Student: The target is a DUF1330 domain-containing protein: MENQSPAKGYLIATFTIHDQATFQKYVEAGGHLAAKFNGKVILFDANPKIVEGKSEAIIALMEFATASDAERFYNSPEYTAARQFRISATTSTIILAEGLAQ

The starting minibinder is: MEELEEKSNREHFKLVAEGGKREEAEALAARQYREIDEEVEDELDKAMLRHLVVMYRMYNRIVEAQQ

This is the structural model for those sequences.
């Protein structure tokens, strides 16, 4: 009941790149955008140890100041355009989630 | 603003194309962080450009890992 700050927002990504040239276009077109929505990468591992279950080859976690910021980032016109390169270049799972209340 | 962004893009793409090592990518990033901090006045633009550099550092690690 005494939550003074909104819960953080998270974008969880697992992905495997099969078209590196197109993925480079994704980075160029969209790599600056998360900061506009108060987001930053807080975890990235290009070769994680998968200890149970299945995952794509690479994992990343972006943290946003709020869950609304993460949704605004993902649905922004600029990211909507940029993510087409990522969708074309990868097999990926993208998940938006809300962190525990602080 | 777009000039510094385009310069950063070209420098990282060139490094990746040449098979640059992690140490070279980190050194390039460090210089670019300094240039951004020194030349860019707007705090949002600064944050956006710095994040782009972070994304390129991670892309370099992906390319390195696939070799």
């Amino acid at each position: 009941m005494e939550n003074q700050s909104p819960a953080k927002g998270y974008l969880i990504a697992t992905f495997t790149i099969h078209d590196q040239a197109t993925f480079q276009k994704y980075v160029e077109a969209g790599g600056h955008l998360a900061a506009k929505f108060n987001g930053k990468v807080i975890l990235f591992d290009a070769n994680p140890k998968i200890v149970e279950g299945k995952s794509e080859a690479i994992i990343a976690l972006m943290e946003f100041a709020t869950a609304s910021d993460a949704e605004r980032f993902y649905n922004s016109p600029e990211y909507t355009a940029a993510r087409q390169f990522r969708i074309s270049a990868t097999t990926s799972t993208i998940i938006l989630a809300e962190g525990l209340a602080q | 603003m777009e000039e510094l962004e385009e310069k950063s893009n070209r420098e990282h793409f060139k490094l990746v194309a040449e098979g640059g090592k992690r140490e070279e990518a980190e050194a390039l990033a460090a210089r670019q962080y300094r240039e951004i901090d020194e030349e860019v006045e707007d705090e949002l633009d600064k944050a956006m450009l710095r994040h782009l550099v972070v994304m390129y550092r991670m892309y370099n690690r992906i390319v390195e890992a696939q070799q």

Nothing here has been made or tested, so all structures and binding effects are predictions. What is the verdict on Ile62Leu in the binder?

Tutor: Detrimental, as predicted. Ile62 packs against the target's Phe15, Ile17, Phe44 and Ile58, whereas the leucine candidate has no reliable bound pose. Both side chains are hydrophobic and equal in size, so this patch probably selects for shape. The starting design remains the template.

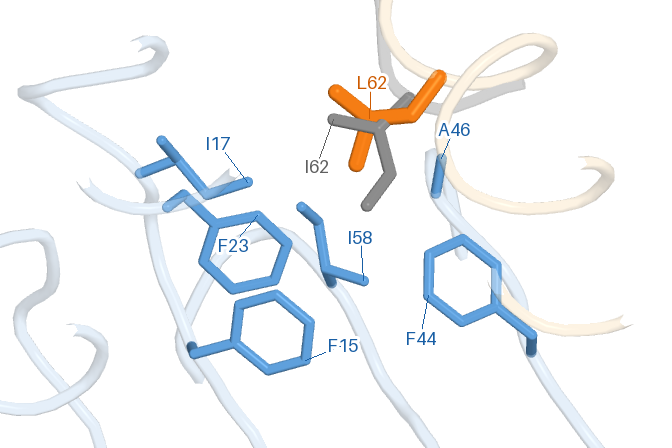
Ile62Leu near the target's Phe15, Ile17, Phe44 and Ile58, with the old side chain gray, the new one orange and target residues blue. Dashes in these pictures mark polar contacts in a single prediction; some don't hold up in repeat predictions, and the text doesn't count them.

Student: How does Met48Val alter the way the binder recognises the target?

Tutor: Predicted recognition worsens. Met48, on the binder's third helix, lies against the target's His32 and Lys36. With valine, the binder cannot be placed with confidence, perhaps because the short, branched side chain lacks methionine's reach. Met48 stays.

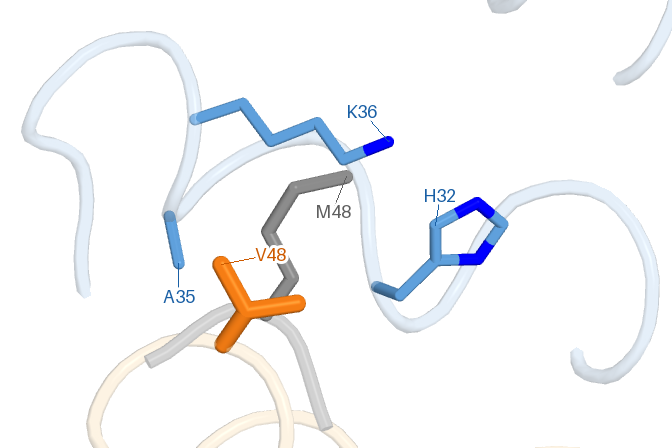
Met48Val beside the target's His32, Ala35 and Lys36.

Student: Does Arg61Leu reduce the binder's affinity for the target?

Tutor: No, predicted affinity stays about the same. Arg61 only grazes the target's Phe44 and Ala46. Leucine does pack on Phe44, but that extra hydrophobic contact seems to count for little, and the template is unchanged.

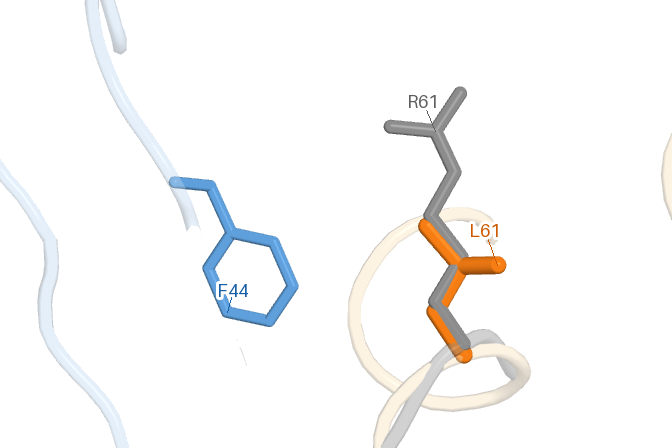
Arg61Leu beside the target's Phe44.

Student: What is the verdict on Glu5Leu?

Tutor: It is predicted to be beneficial. Glu5, on the first helix, hardly reaches the target's Glu28 and His32, while leucine settles against His32. The substitution probably helps by covering that ring and removing a negative charge near Glu28. This candidate becomes the template.

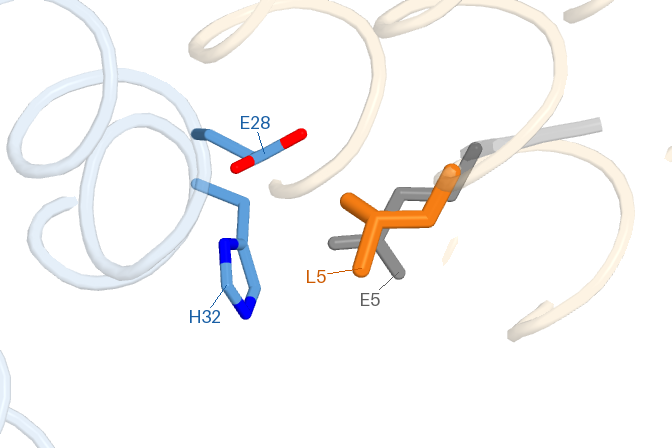
Glu5Leu near the target's Glu28 and His32.

Student: What does Met58Ile do to recognition?

Tutor: Modelled recognition improves. Isoleucine covers the same target residues as methionine, Val41 and Phe44, and elsewhere the binder's Asn9 gains a hydrogen bond to the backbone of the target's Glu28. A compact, less flexible side chain may seat the helix better on this hydrophobic strand surface. Ile58 joins Leu5 in the template.

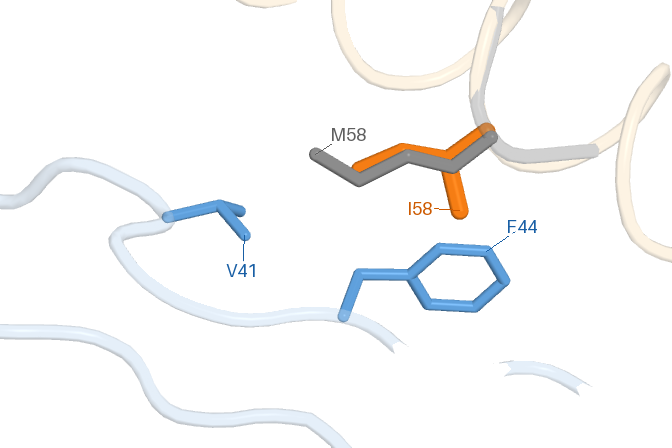
Met58Ile against the target's Val41 and Phe44.

Student: Does Leu52Phe lower affinity?

Tutor: Yes, predicted affinity falls. Leu52 rests on the target helix at Val27, Gly31 and His32. Phenylalanine trades Val27 for Glu28, and although the binder's Tyr59 picks up Val27, Asn9 loses its backbone hydrogen bond. Glycine lets a partner helix come very close, so a ring may be too bulky here. Leu52 stays.

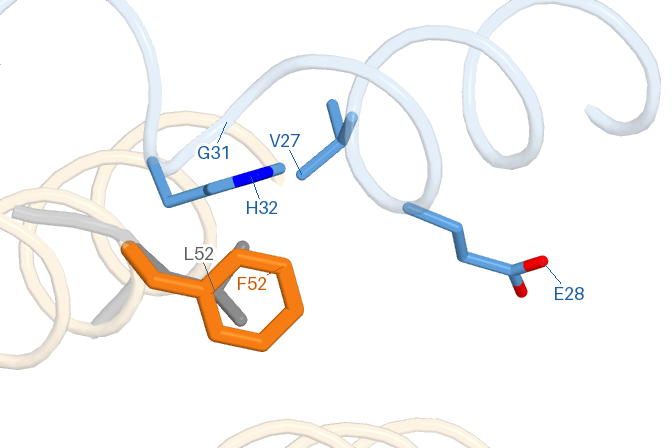
Leu52Phe among the target's Val27, Glu28, Gly31 and His32.

Student: And the verdict on Ile58Tyr?

Tutor: Strongly detrimental in the prediction. Isoleucine fits against the target's Val41 and Phe44, but with tyrosine no convincing complex emerges. The large ring and its hydroxyl probably cannot be accommodated there, so the template keeps isoleucine.

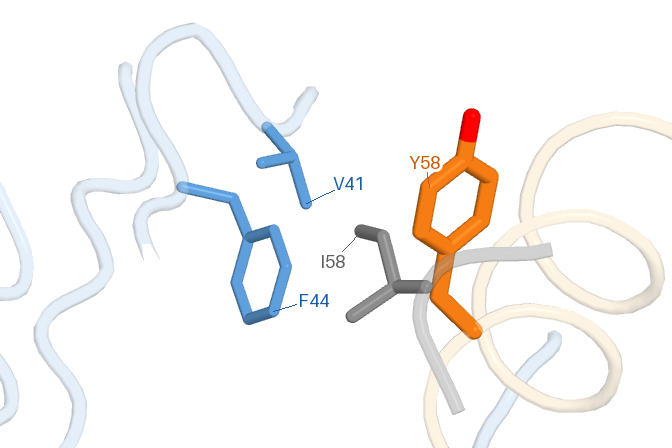
Ile58Tyr laid onto the earlier design's pose, beside the target's Val41 and Phe44.

Student: How does Ile58Gln affect recognition?

Tutor: It is predicted to worsen. Glutamine keeps the target's Phe44 but lets go of Val41, which the binder's His51 and Met55 now touch instead. Meanwhile Asn9 loses its hydrogen bond, His51 leaves the target's Ala35, and Ile62 leaves the target's Phe15. A polar amide seems a poor match for this oily surface, and Ile58 again stays.

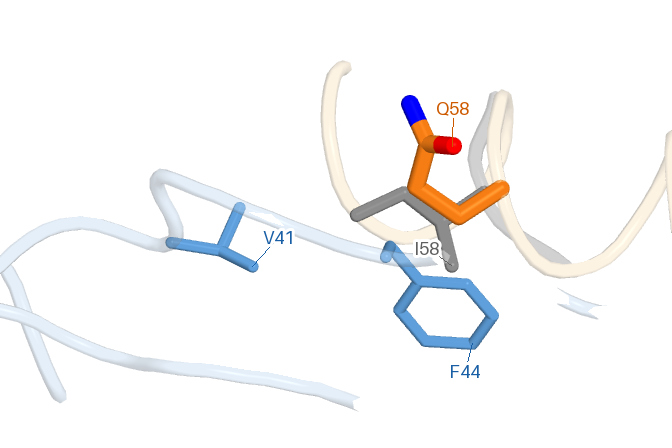
Ile58Gln beside the target's Val41 and Phe44.

Student: Does Ile62Tyr cost the binder affinity?

Tutor: Yes, the predicted loss is large. Isoleucine's packing in the hydrophobic cluster around the target's Phe15 and Ile17 gives way to a complex with no dependable pose. Since leucine also fares poorly, the site appears particular about both size and shape. The template is unchanged.

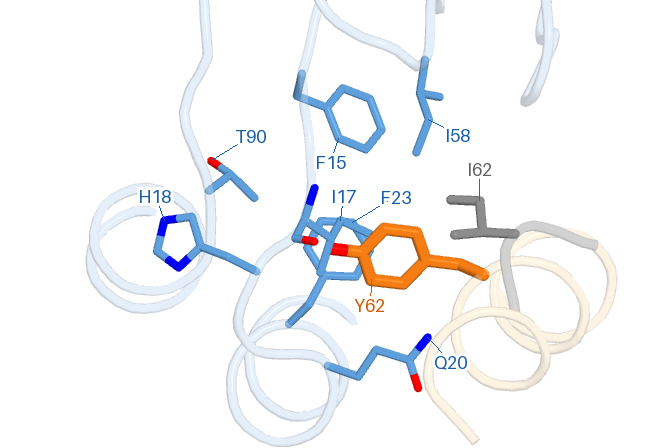
Ile62Tyr laid onto the earlier design's pose, near the target's Phe15, Ile17, Phe23 and Ile58.

Student: What is the verdict on Met48Phe?

Tutor: Very detrimental, by prediction. In the template, Met48 runs along the target's His32, Ala35 and Lys36, while phenylalanine leaves the binder's placement uncertain. Taken with valine, this suggests a need for a long, slim chain that can bend along the helix. Met48 is retained.

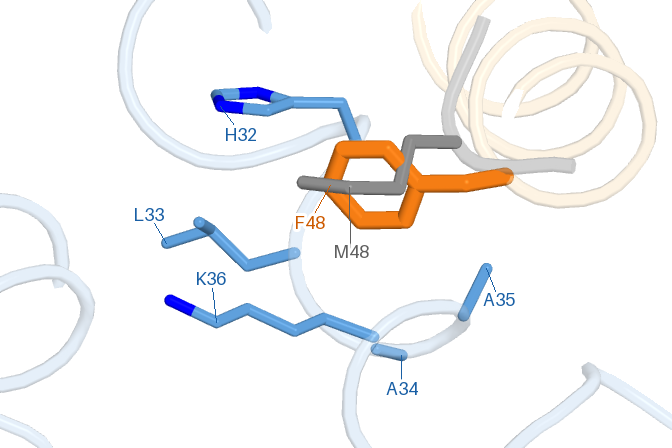
Met48Phe laid onto the earlier design's pose, along the target's His32 to Lys36.

Student: How does Leu52Tyr change recognition?

Tutor: Computed recognition worsens sharply. Like phenylalanine, tyrosine shifts from the target's Val27 to Glu28 and costs Asn9 its hydrogen bond. It also forfeits the backbone hydrogen bond between the binder's residue 52 and the target's Gly31, and Leu5 comes off the target's His32. The hydroxyl probably aggravates the crowding, so leucine stays.

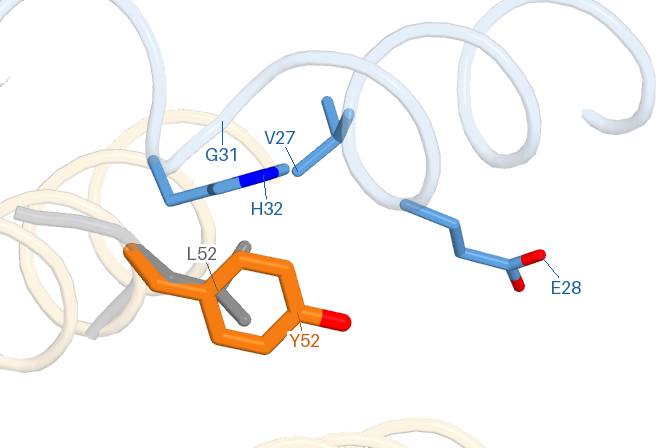
Leu52Tyr among the target's Val27, Glu28, Gly31 and His32.

Student: Do Met55Gln and Arg61Gln together reduce affinity?

Tutor: Yes, they are expected to. Gln55 sits on the target's Gly31 as methionine does, and Gln61 packs on the target's Phe44, which arginine only brushes. Those contacts do not explain the drop. Burying an amide at 55 could be costly, but this candidate cannot separate the substitutions, and neither is kept.

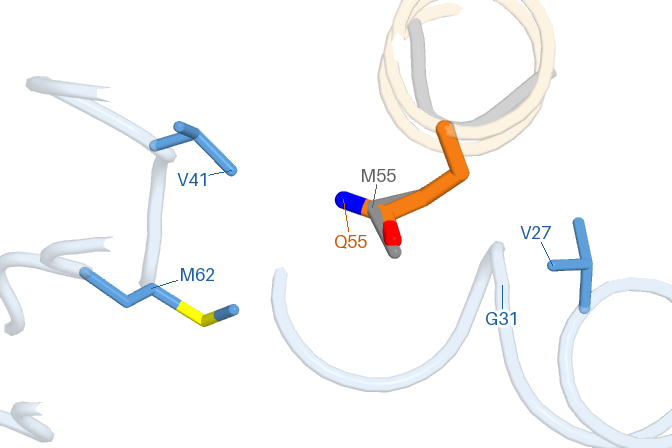
Met55Gln near the target's Val27, Gly31, Val41 and Met62.

Student: Your verdict on Ala47Gly?

Tutor: Neutral, as modelled. Alanine and glycine both just skim the target's Ala35, so the methyl group apparently contributes little. The template keeps Ala47.

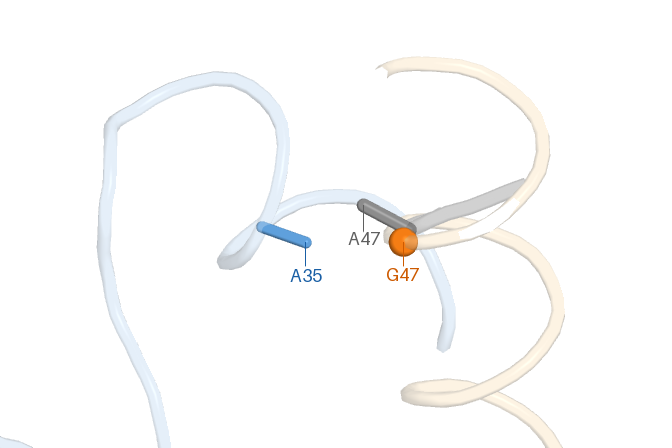
Ala47Gly beside the target's Ala35.

Student: What happens to recognition with Ala47Ile?

Tutor: It becomes much worse in the prediction. Alanine's faint contact with the target's Ala35 is replaced by no trustworthy pose at all. Since glycine is tolerated, this position probably needs to stay small to let the helices approach. Alanine remains.

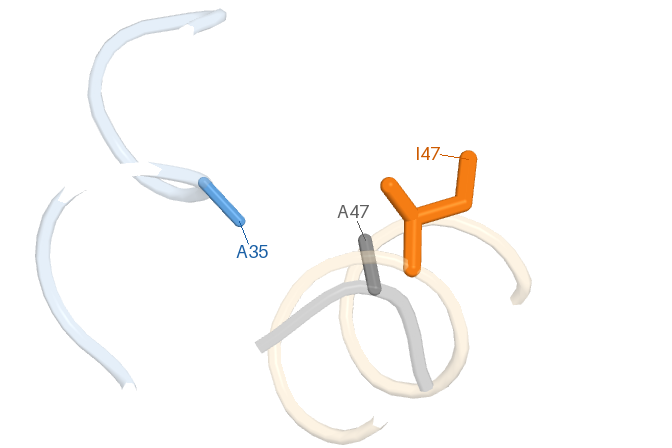
Ala47Ile laid onto the earlier design's pose, beside the target's Ala35.

Student: Do Tyr33Leu and Glu39Gln together weaken binding?

Tutor: No, predicted affinity rises greatly. Both positions are on the binder's second helix, and neither touches the target consistently before or after. Elsewhere, the binder's Phe13, Leu44 and Met48 gain packing on the target's Val27, Lys36 and Leu33, respectively. The hydrogen bonds from Leu52 and Tyr59 to the backbone of the target's Gly31 and Gln20 disappear. The effect is presumably indirect, perhaps through how the binder's helices settle together, and neither substitution can be credited alone. Both enter the template.

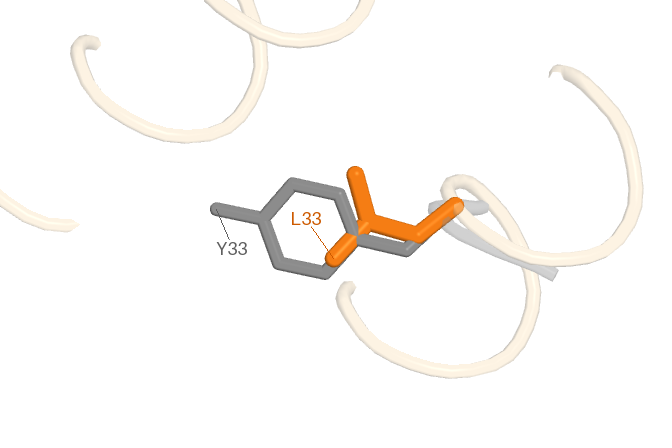
Tyr33Leu, with no target residue close enough to be drawn.

Student: What is the verdict on Phe13Tyr?

Tutor: It is predicted to be highly detrimental. Phe13, on the first helix, packs on the target's Gln24, Val27 and Glu28. Tyrosine hydrogen-bonds to Glu28 but loses Val27. The binder's His51 and Tyr59 gain hydrogen bonds to the target backbone, yet Leu44, Met48 and His51 lose packing on the target's Lys36, Leu33 and His32, respectively. The added bonds apparently do not repay the lost packing, so Phe13 stays.

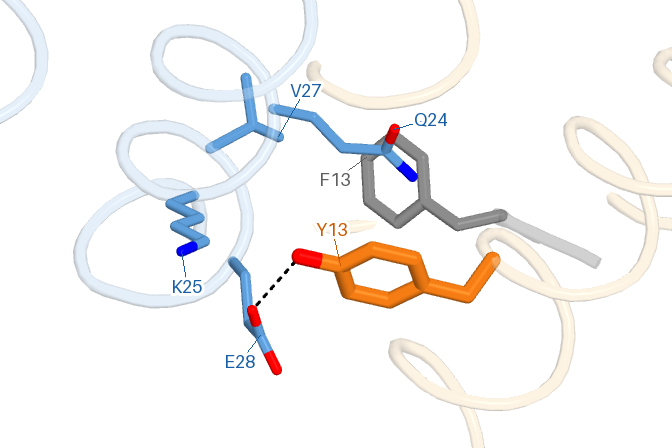
Phe13Tyr near the target's Gln24, Val27 and Glu28.

Student: Which design is best overall?

Tutor: The one carrying Glu5Leu, Tyr33Leu, Glu39Gln and Met58Ile. It is predicted to be far better than the start, with a confidently modelled interface.

Its sequence is: MEELLEKSNREHFKLVAEGGKREEAEALAARQLREIDEQVEDELDKAMLRHLVVMYRIYNRIVEAQQ

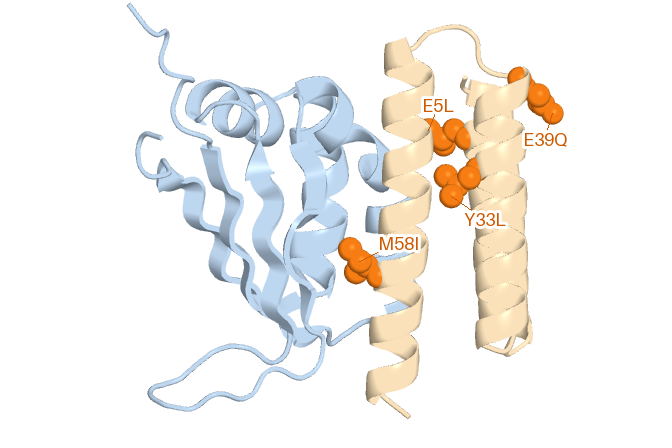
The final complex, with the target pale blue, the binder pale orange and side chains that differ from the start as orange spheres.

Student: So what does this target want from a binder?

Tutor: The predictions favor closely fitted hydrophobic side chains on two neighbouring surfaces. On the target's strands, they favor isoleucine at binder position 58, against Val41 and Phe44, and at 62, against Phe15, Ile17 and Phe44. Along the target's helix, they favor the binder's Leu5 on His32, Phe13 on Val27, Leu52 over Gly31, and a flexible Met48 spanning His32 to Lys36, with a small residue at 47. Hydrogen bonds from the binder's Asn9 to the target's Glu28 backbone, and from Tyr59 and Gln66 to the target's Gln20, accompany that packing. Away from the interface, Leu33 and Gln39 in the binder are favored as a pair.

The predictions disfavor aromatic rings at binder positions 48, 52, 58 and 62, valine at 48, leucine at 62, bulk at 47, glutamine at 58 or at 55 and 61 together, and a hydroxyl on the ring at 13 that trades packing for hydrogen bonds.